# Reshaping a nanobody against a Pseudomonas Hpt domain

A phenylalanine sits on a helix of the target, an Hpt domain-containing protein from Pseudomonas, among other aromatic rings and charged side chains. Our starting nanobody is modelled against this patch. All structures and outcomes here are computed, and none has been checked by experiment.

Target: MVFFNRGCLEAVTKGERLAQYDLLAALLESGREDYAKLQVYLKKPDRTELREFSSKLRGVALVVGSEFLVKACVRLEKACASPDSNLEQIYRDGHFLKFNMEVFERAISAELASRN

Starting nanobody: QVKLQESGGGLVQPGGSLRLSCASSVPVSSILGMGWYRQAPGKQRELVAGINIIGITVYADSVKGRFTISRDDAKNTVFLQMNSLTTEDTAVYYCNAFWEDADEISIYWGQGTQVTVSS

Here is the predicted structure of the unmutated complex.
């Protein structure tokens, strides 16, 4: 399991280094914005908001092959959709997603730094 | 059930160092993610440093280059080496773990250890 897949990055950008750099930079910026949103959502969780948030983030994670982030998004989506899940389960899955977003930001930052 | 026990906090002068330990009752190599969080008076708890199951580490911007998180599988312990401490590092430091059992995520916290940086 990986935080992002260089092969997916290559495929999406057709191997062009500038396009890869631009995509990584955009992922870093949007990832920071999404992280801030998640922090706000977790203070007063709403199943609909969190389900929509995790669904959108899962789409991004799939494009870059971030298996850890996809798994965390799927967990939160399922918890928000299930009538059997309570707020405690949503809290745990939400904070697990938050942690994986921290690691994702670190991985993207490290990849950008290695390209200088 | 995962039990986490912190140690190593205390009083230190600015510029000094401390090493925090978080002993786990289960193999740390099997924990999905572990981290050190801190909470200063009047502030929200924040992630300081984390390490995931495959060894990827993360750090808050305010501690990068000064703090190092590491994992010792033989001792079932995660460490936070804190160097070049400033008064802004004063907080209660908590160890945290994300554990999966039966396809469900559980979150465990230690009791916290006080770090005070004061001249």
């Amino acid at each position: 399991m990986v935080f992002f897949n260089r092969g997916c990055l290559e495929a999406v950008t057709k191997g062009e280094r500038l396009a890869q750099y631009d995509l990584l930079a955009a992922l870093l910026e949007s990832g920071r914005e999404d992280y801030a949103k998640l922090q706000v959502y977790l203070k007063k969780p709403d199943r609909t908001e969190l389900r929509e948030f995790s669904s959108k983030l899962r789409g991004v994670a799939l494009v870059v092959g971030s298996e850890f982030l996809v798994k965390a998004c799927v967990r939160l989506e399922k918890a928000c959709a299930s009538p059997d899940s309570n707020l405690e389960q949503i809290y745990r899955d939400g904070h697990f997603l938050k942690f994986n977003m921290e690691v994702f930001e670190r991985a993207i930052s490290a990849e950008l730094a290695s390209r200088n | 059930q995962v039990k986490l026990q912190e140690s190593g906090g205390g009083l230190v002068q600015p510029g000094g160092s401390l090493r925090l330990s978080c002993a786990s009752s289960v193999p740390v190599s099997s924990i999905l993610g572990m981290g050190w969080y801190r909470q200063a008076p009047g502030k929200q708890r924040e992630l300081v440093a984390g390490i995931n199951i495959i060894g990827i580490t993360v750090y808050a911007d305010s501690v990068k280059g000064r703090f190092t998180i590491s994992r010792d599988d033989a001792k079932n312990t995660v460490f936070l080496q804190m160097n070049s401490l400033t008064t802004e590092d004063t907080a209660v430091y908590y160890c945290n773990a994300f554990w999966e059992d039966a396809d469900e995520i559980s979150i465990y916290w230690g009791q916290g250890t006080q770090v005070t940086v004061s001249s």

Numbering is sequential along each chain and follows no antibody scheme. Every swap is in the binder, and each variant is compared with the parent, the best design so far.

## 1. V58H/E104D

Val58 in CDR2 rests against the target's Val103 and Arg106, while Glu104 in CDR3 forms a salt bridge with its Arg92. The variant is one to drop, with far worse predicted binding. No reliable pose emerges. Histidine may fit the valine's spot poorly, or the shorter aspartate may miss Arg92.

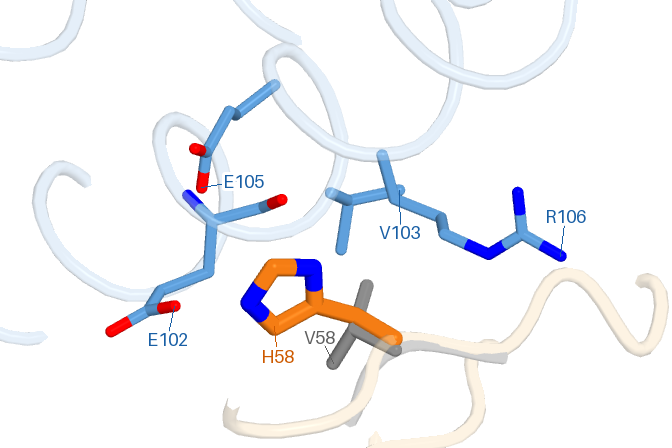
V58H overlaid on the parent's pose near target Val103 and Arg106, with the old side chain gray, the new one orange and target residues blue. The close-ups each come from a single predicted structure, whose polar contacts are dashed; the text follows the consensus of the predictions, so the two can differ.

## 2. I56L/E100D/D103T

Ile56 touches the target's Phe3 and Val103. Glu100 pairs with target Lys71 and Arg75, and the backbone of Asp103 hydrogen-bonds to that same arginine. This variant is predicted to perform far worse than the parent, and its placement is uncertain. Shortening Glu100 could strain its salt bridges, though either other swap could contribute.

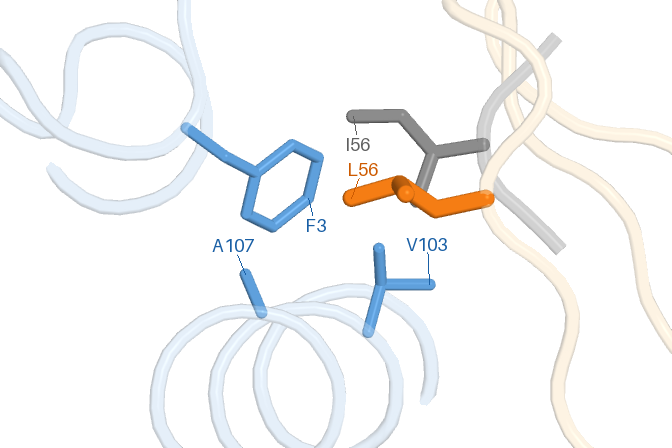
I56L beside target Phe3, Val103 and Ala107.

## 3. T57W/F98L

Thr57 only grazes the target's Arg106, whereas Phe98 in CDR3 lies against its His95, Phe96 and Phe99. In this binder, the swaps sharply reduce predicted binding, leaving no dependable pose. Leucine is hydrophobic but lacks a flat face to offer those rings; the bulky tryptophan is another suspect.

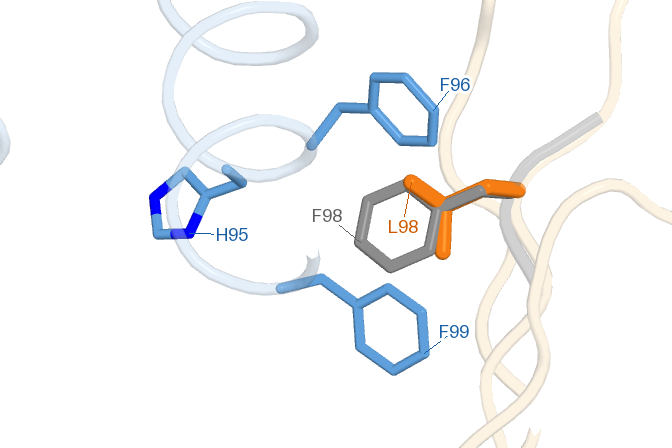
F98L overlaid on the parent's pose, with target His95, Phe96 and Phe99.

## 4. E100D/D103K/S106D

Glu100 and Asp103 both engage the target's Arg75, and Ser106 brushes its Arg92. With these swaps, predicted binding weakens greatly and the model cannot settle on a pose. Beyond shortening Glu100, the variant puts a positive charge near target Lys71 and Arg75, which may repel it.

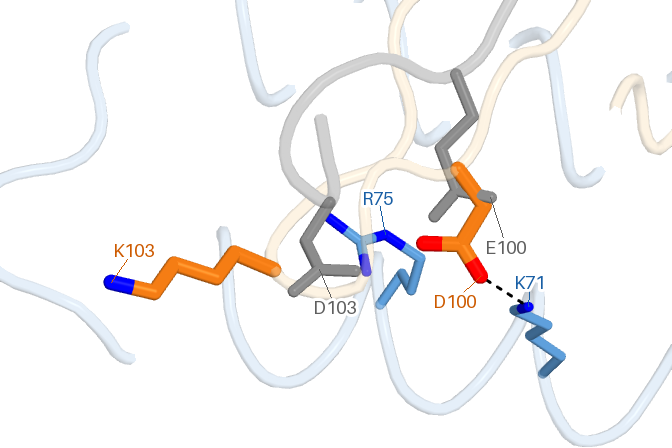
E100D and D103K near target Lys71 and Arg75.

## 5. L32S/F98Y/I105E

Leu32 in CDR1, Phe98 and Ile105 all contact the target's Phe96. Ile105 also leans on target Arg75 and hydrogen-bonds through its backbone to Arg92. The variant is discarded, as it is expected to bind far worse. There is no trustworthy pose, but serine and glutamate would plausibly strip hydrophobic cover from Phe96.

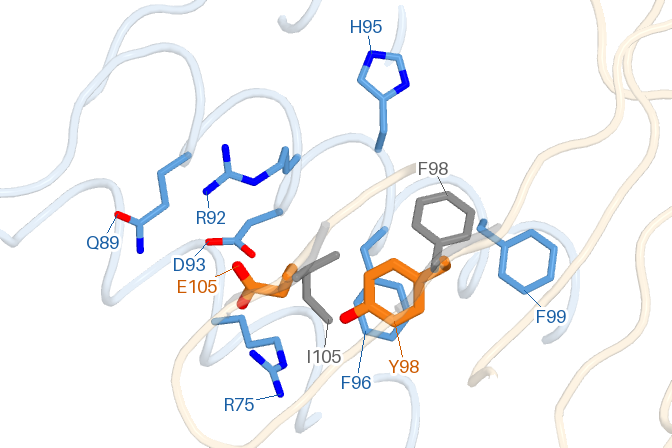
F98Y and I105E overlaid on the parent's pose, around target Arg75, Arg92, His95 and Phe96.

## 6. I53P/F98I/I107F

Ile53 meets the target's Phe68, Phe98 sits in the aromatic cluster, and Ile107 lies along target Tyr91 and Arg92. Against the target, this variant falls far below the parent in the prediction, with no convincing placement. Losing the ring at 98 may be responsible, although proline could also distort CDR2.

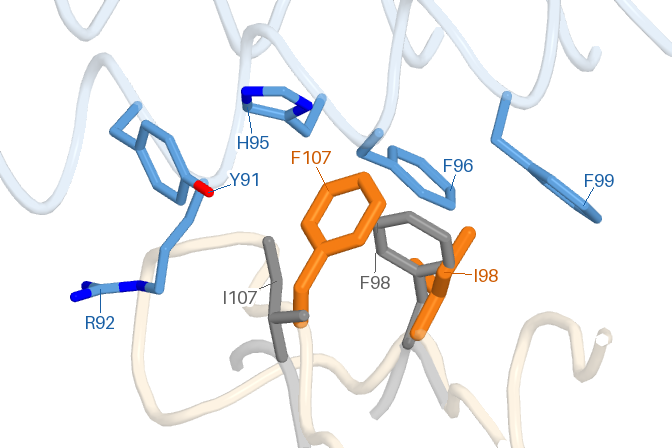
F98I and I107F overlaid on the parent's pose, near target Tyr91, Arg92, His95, Phe96 and Phe99.

## 7. T57K/E104R/S106N

Thr57 and Ser106 make only glancing contact, while Glu104 holds the salt bridge to the target's Arg92. Together the swaps boost predicted binding, and this variant becomes the parent.

Arg104 now packs against target Gln89 and hydrogen-bonds to it, Asn106 hydrogen-bonds to Arg92, and Lys57 skims Phe3. The nanobody shifts, bringing framework Tyr37 and the Leu47 backbone into hydrogen bonds with target Glu102 and Arg106, respectively. Some CDR2 packing on target Phe68, Phe99 and Val103 is lost. The new polar contacts seem to outweigh both that and the vanished salt bridge.

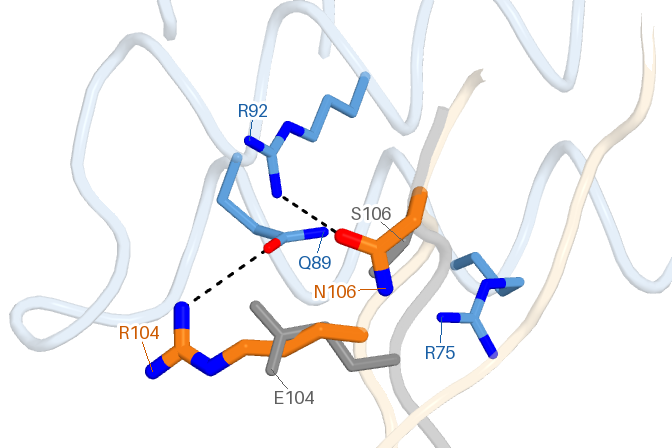
E104R and S106N with target Arg75, Gln89 and Arg92.

## 8. F98Y/R104H/I105L

Phe98 contacts the aromatic cluster, Arg104 bonds to the target's Gln89, and Ile105 touches its Arg75, Arg92 and Phe96. With these swaps, predicted binding holds about steady, so the parent stays.

Tyr98 keeps the ring contacts and adds a hydrogen bond to target His95. Leu105 still covers Phe96 and makes a backbone bond to Arg92, but His104 hardly reaches Gln89. The pose moves, trading the new framework bonds for renewed CDR2 packing. Gains and losses may cancel. Tyrosine can evidently be accommodated here, which casts suspicion on its companions in variant 5.

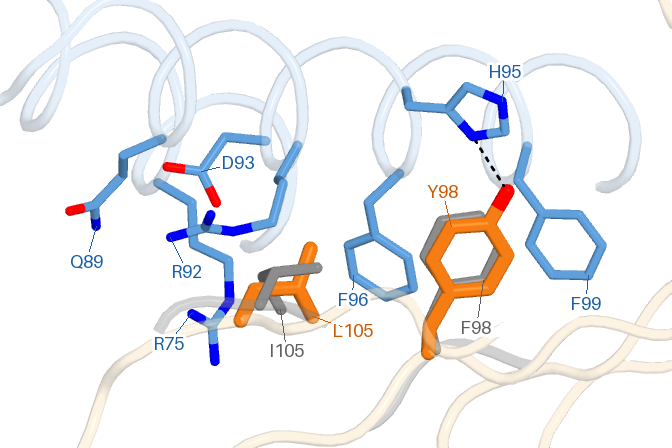
I105L and F98Y among target Arg75, Arg92, His95, Phe96 and Phe99.

## 9. G35A/N106S

Gly35 lies just within reach of the target's Phe99, and Asn106 hydrogen-bonds to its Arg92. This variant is set aside, with much weaker predicted binding.

Ala35 makes no lasting contact, and Ser106 loses the hydrogen bond. The framework bonds to target Glu102 and Arg106 also disappear, although some CDR2 packing and the Lys71 salt bridge return. Asparagine's reach may help hold the parent's pose, or the added methyl at 35 may disturb it.

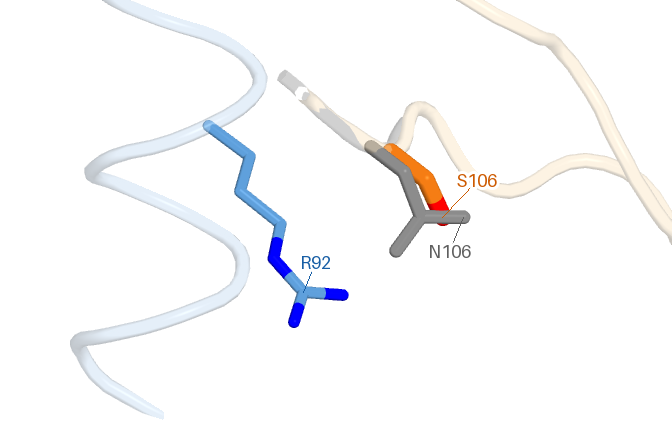
N106S beside target Arg92.

## 10. I56F/E100Q

Ile56 now rests on the target's Val2 and Phe3, and Glu100 pairs with its Arg75. The variant is computed to perform far worse than the parent and has no credible pose. Glutamine keeps glutamate's length but lacks the charge a salt bridge needs, and phenylalanine may crowd position 56.

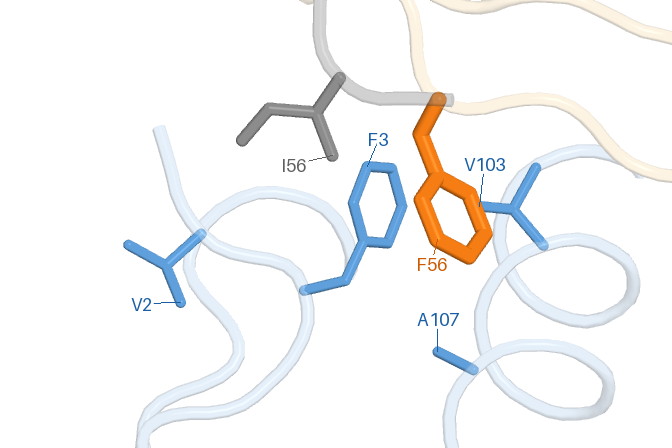
I56F near target Val2, Phe3, Val103 and Ala107.

## 11. I56L/K57R/F98I

Ile56 packs against the target's N-terminal stretch, Lys57 grazes its Phe3, and Phe98 meets its His95, Phe96 and Phe99. These swaps steeply reduce predicted binding, and the pose is unresolved. The CDR2 changes are chemically mild, making the lost ring the likelier cause.

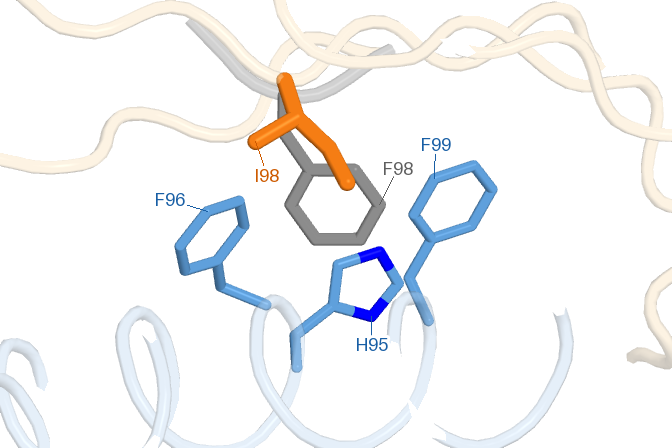
F98I facing target His95, Phe96 and Phe99.

## 12. L32F/F98E/E100D

Leu32 and Phe98 share the target's Phe96, while Glu100 bridges to its Arg75. With this combination, predicted binding weakens drastically and no pose is well supported. Burying a carboxylate among aromatic rings would be costly, and the shorter acid at 100 may compound the problem.

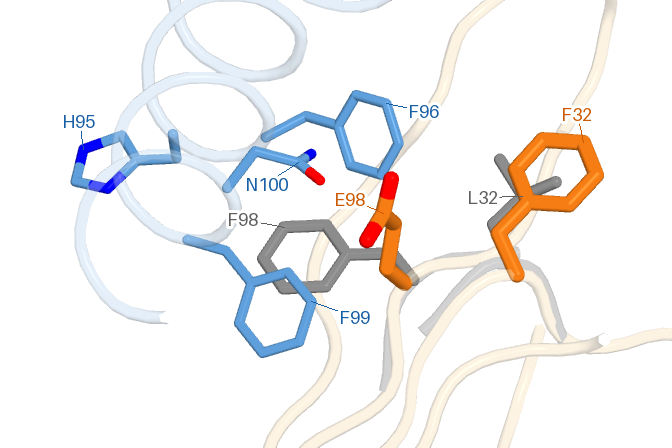
F98E and L32F overlaid on the parent's pose, by target His95, Phe96 and Phe99.

## 13. I56A/A102D

Ile56 touches the target's Val2 and Phe3, whereas Ala102 in CDR3 has no consistent target contact. The variant is a keeper, predicted to bind better, and becomes the parent.

Ala56 retains Phe3 but releases Val2, and the binder's Val58 gains contact with target Ala107. Asp102 also stays clear of the target, so contacts cannot explain any part it plays. A smaller residue at 56 may let CDR2 settle closer.

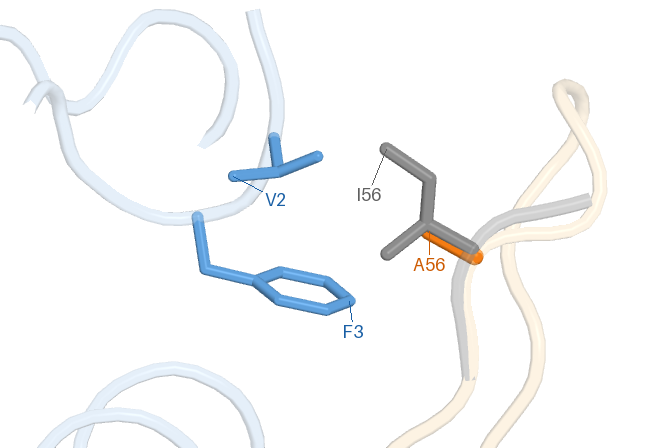
I56A beside target Val2 and Phe3.

## 14. I54F/F98L/D103N

Ile54 contacts the target's Phe68, Phe98 occupies the aromatic cluster, and Asp103 sits by target Arg75. This variant's predicted performance is far below the parent's, and it cannot be placed reliably. As in variant 3, leucine may be a poor substitute for the ring, though the swap is again not isolated.

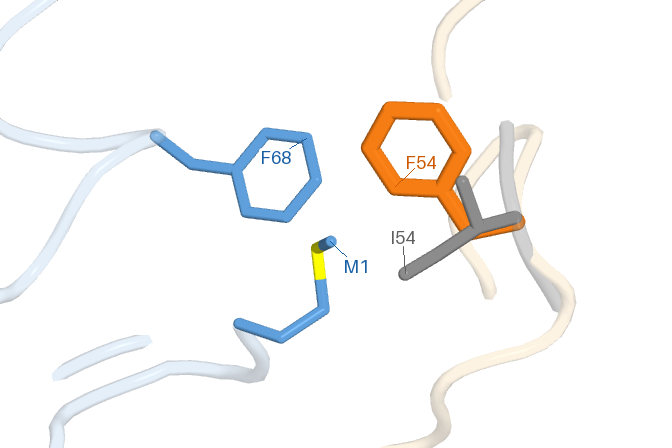
I54F overlaid on the parent's pose, with target Met1 and Phe68.

## 15. N52M/I54F/V58A

Asn52 and Ile54 both touch the target's Phe68, and Val58 contacts its Phe3, Val103, Arg106 and Ala107. In this binder, the swaps raise predicted binding, giving a new parent.

Met52 reaches across target Phe3, Phe68, Phe99 and Val103, a hydrophobic hollow that should suit a flexible, nonpolar chain better than an amide. Phe54 moves onto Met1, Ala58 keeps Phe3 and Val103, and Ala56 picks up Phe68. Glu100 also adds packing against Arg75. Trimming position 58 may make room for methionine, but the credit belongs to the set. Its tolerance here suggests that I54F alone did not sink variant 14.

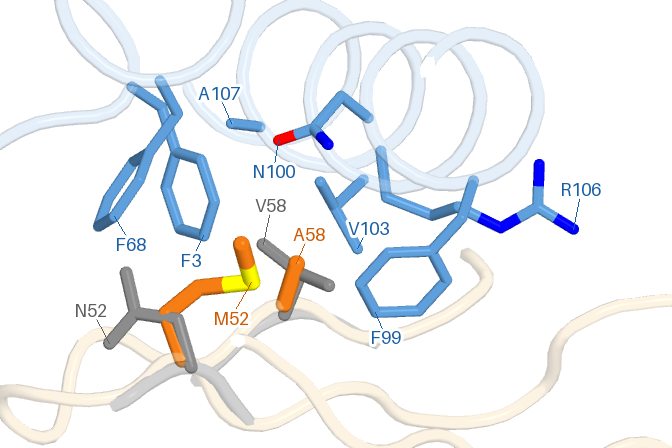
V58A and N52M with target Phe3, Phe68, Phe99 and Val103.

## 16. G35S/F98I/D103G

Gly35 and Asp103 lightly touch the target's Phe99 and Arg75, respectively, and Phe98 remains against the aromatic cluster. With these swaps, predicted binding falls steeply and no firm pose is found. Isoleucine again removes the ring, while serine adds bulk and glycine may loosen CDR3.

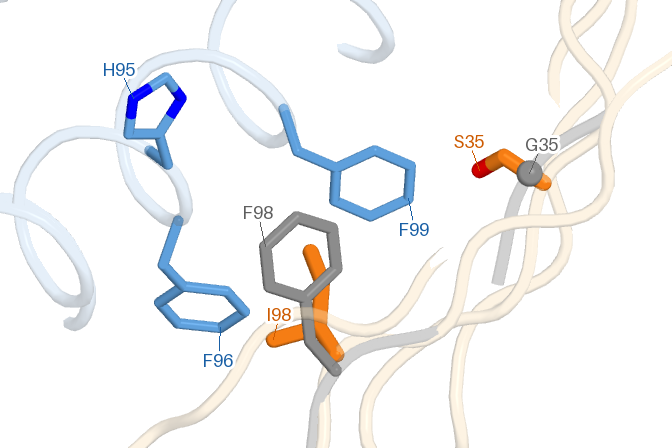
F98I and G35S overlaid on the parent's pose, near target His95, Phe96 and Phe99.

## What this target wants

The best design is variant 15, which carries N52M/I54F/I56A/T57K/V58A/A102D/E104R/S106N. It has a confidently modelled interface and is predicted to bind far better than the start.

Final nanobody: QVKLQESGGGLVQPGGSLRLSCASSVPVSSILGMGWYRQAPGKQRELVAGIMIFGAKAYADSVKGRFTISRDDAKNTVFLQMNSLTTEDTAVYYCNAFWEDDDRINIYWGQGTQVTVSS

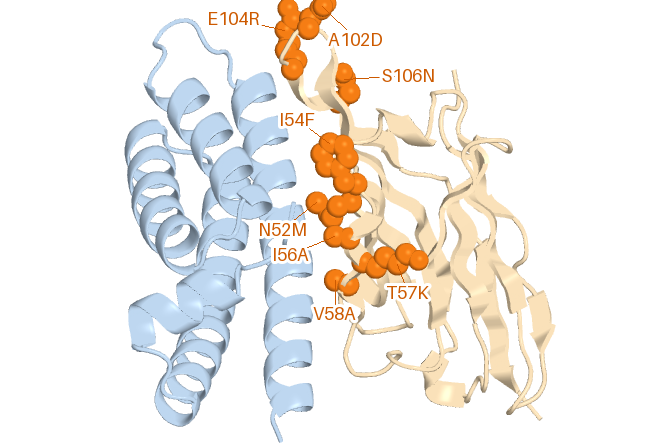
The final complex, with the target pale blue, the binder pale orange and side chains that differ from the start as orange spheres.

The predictions favor an aromatic ring at binder position 98 against the target's His95, Phe96 and Phe99, flanked by hydrophobic residues at 32, 105 and 107. They favor glutamate at 100 for target Arg75. In CDR2, they favor methionine at 52 and alanines at 56 and 58 over target Phe3, Phe68 and Val103, with phenylalanine at 54 on Met1.

Framework Tyr37, Leu47 and Asp61 supply hydrogen bonds to target Glu102, Arg106 and Ser109, respectively. Arg104 and Asn106 arrive with an improvement, though neither is among the final design's main contacts.

The predictions argue against removing the ring at 98, shortening or neutralizing Glu100, making 32 and 105 polar, or enlarging Gly35. Each of these was tried only alongside other swaps, so these warnings remain inferences.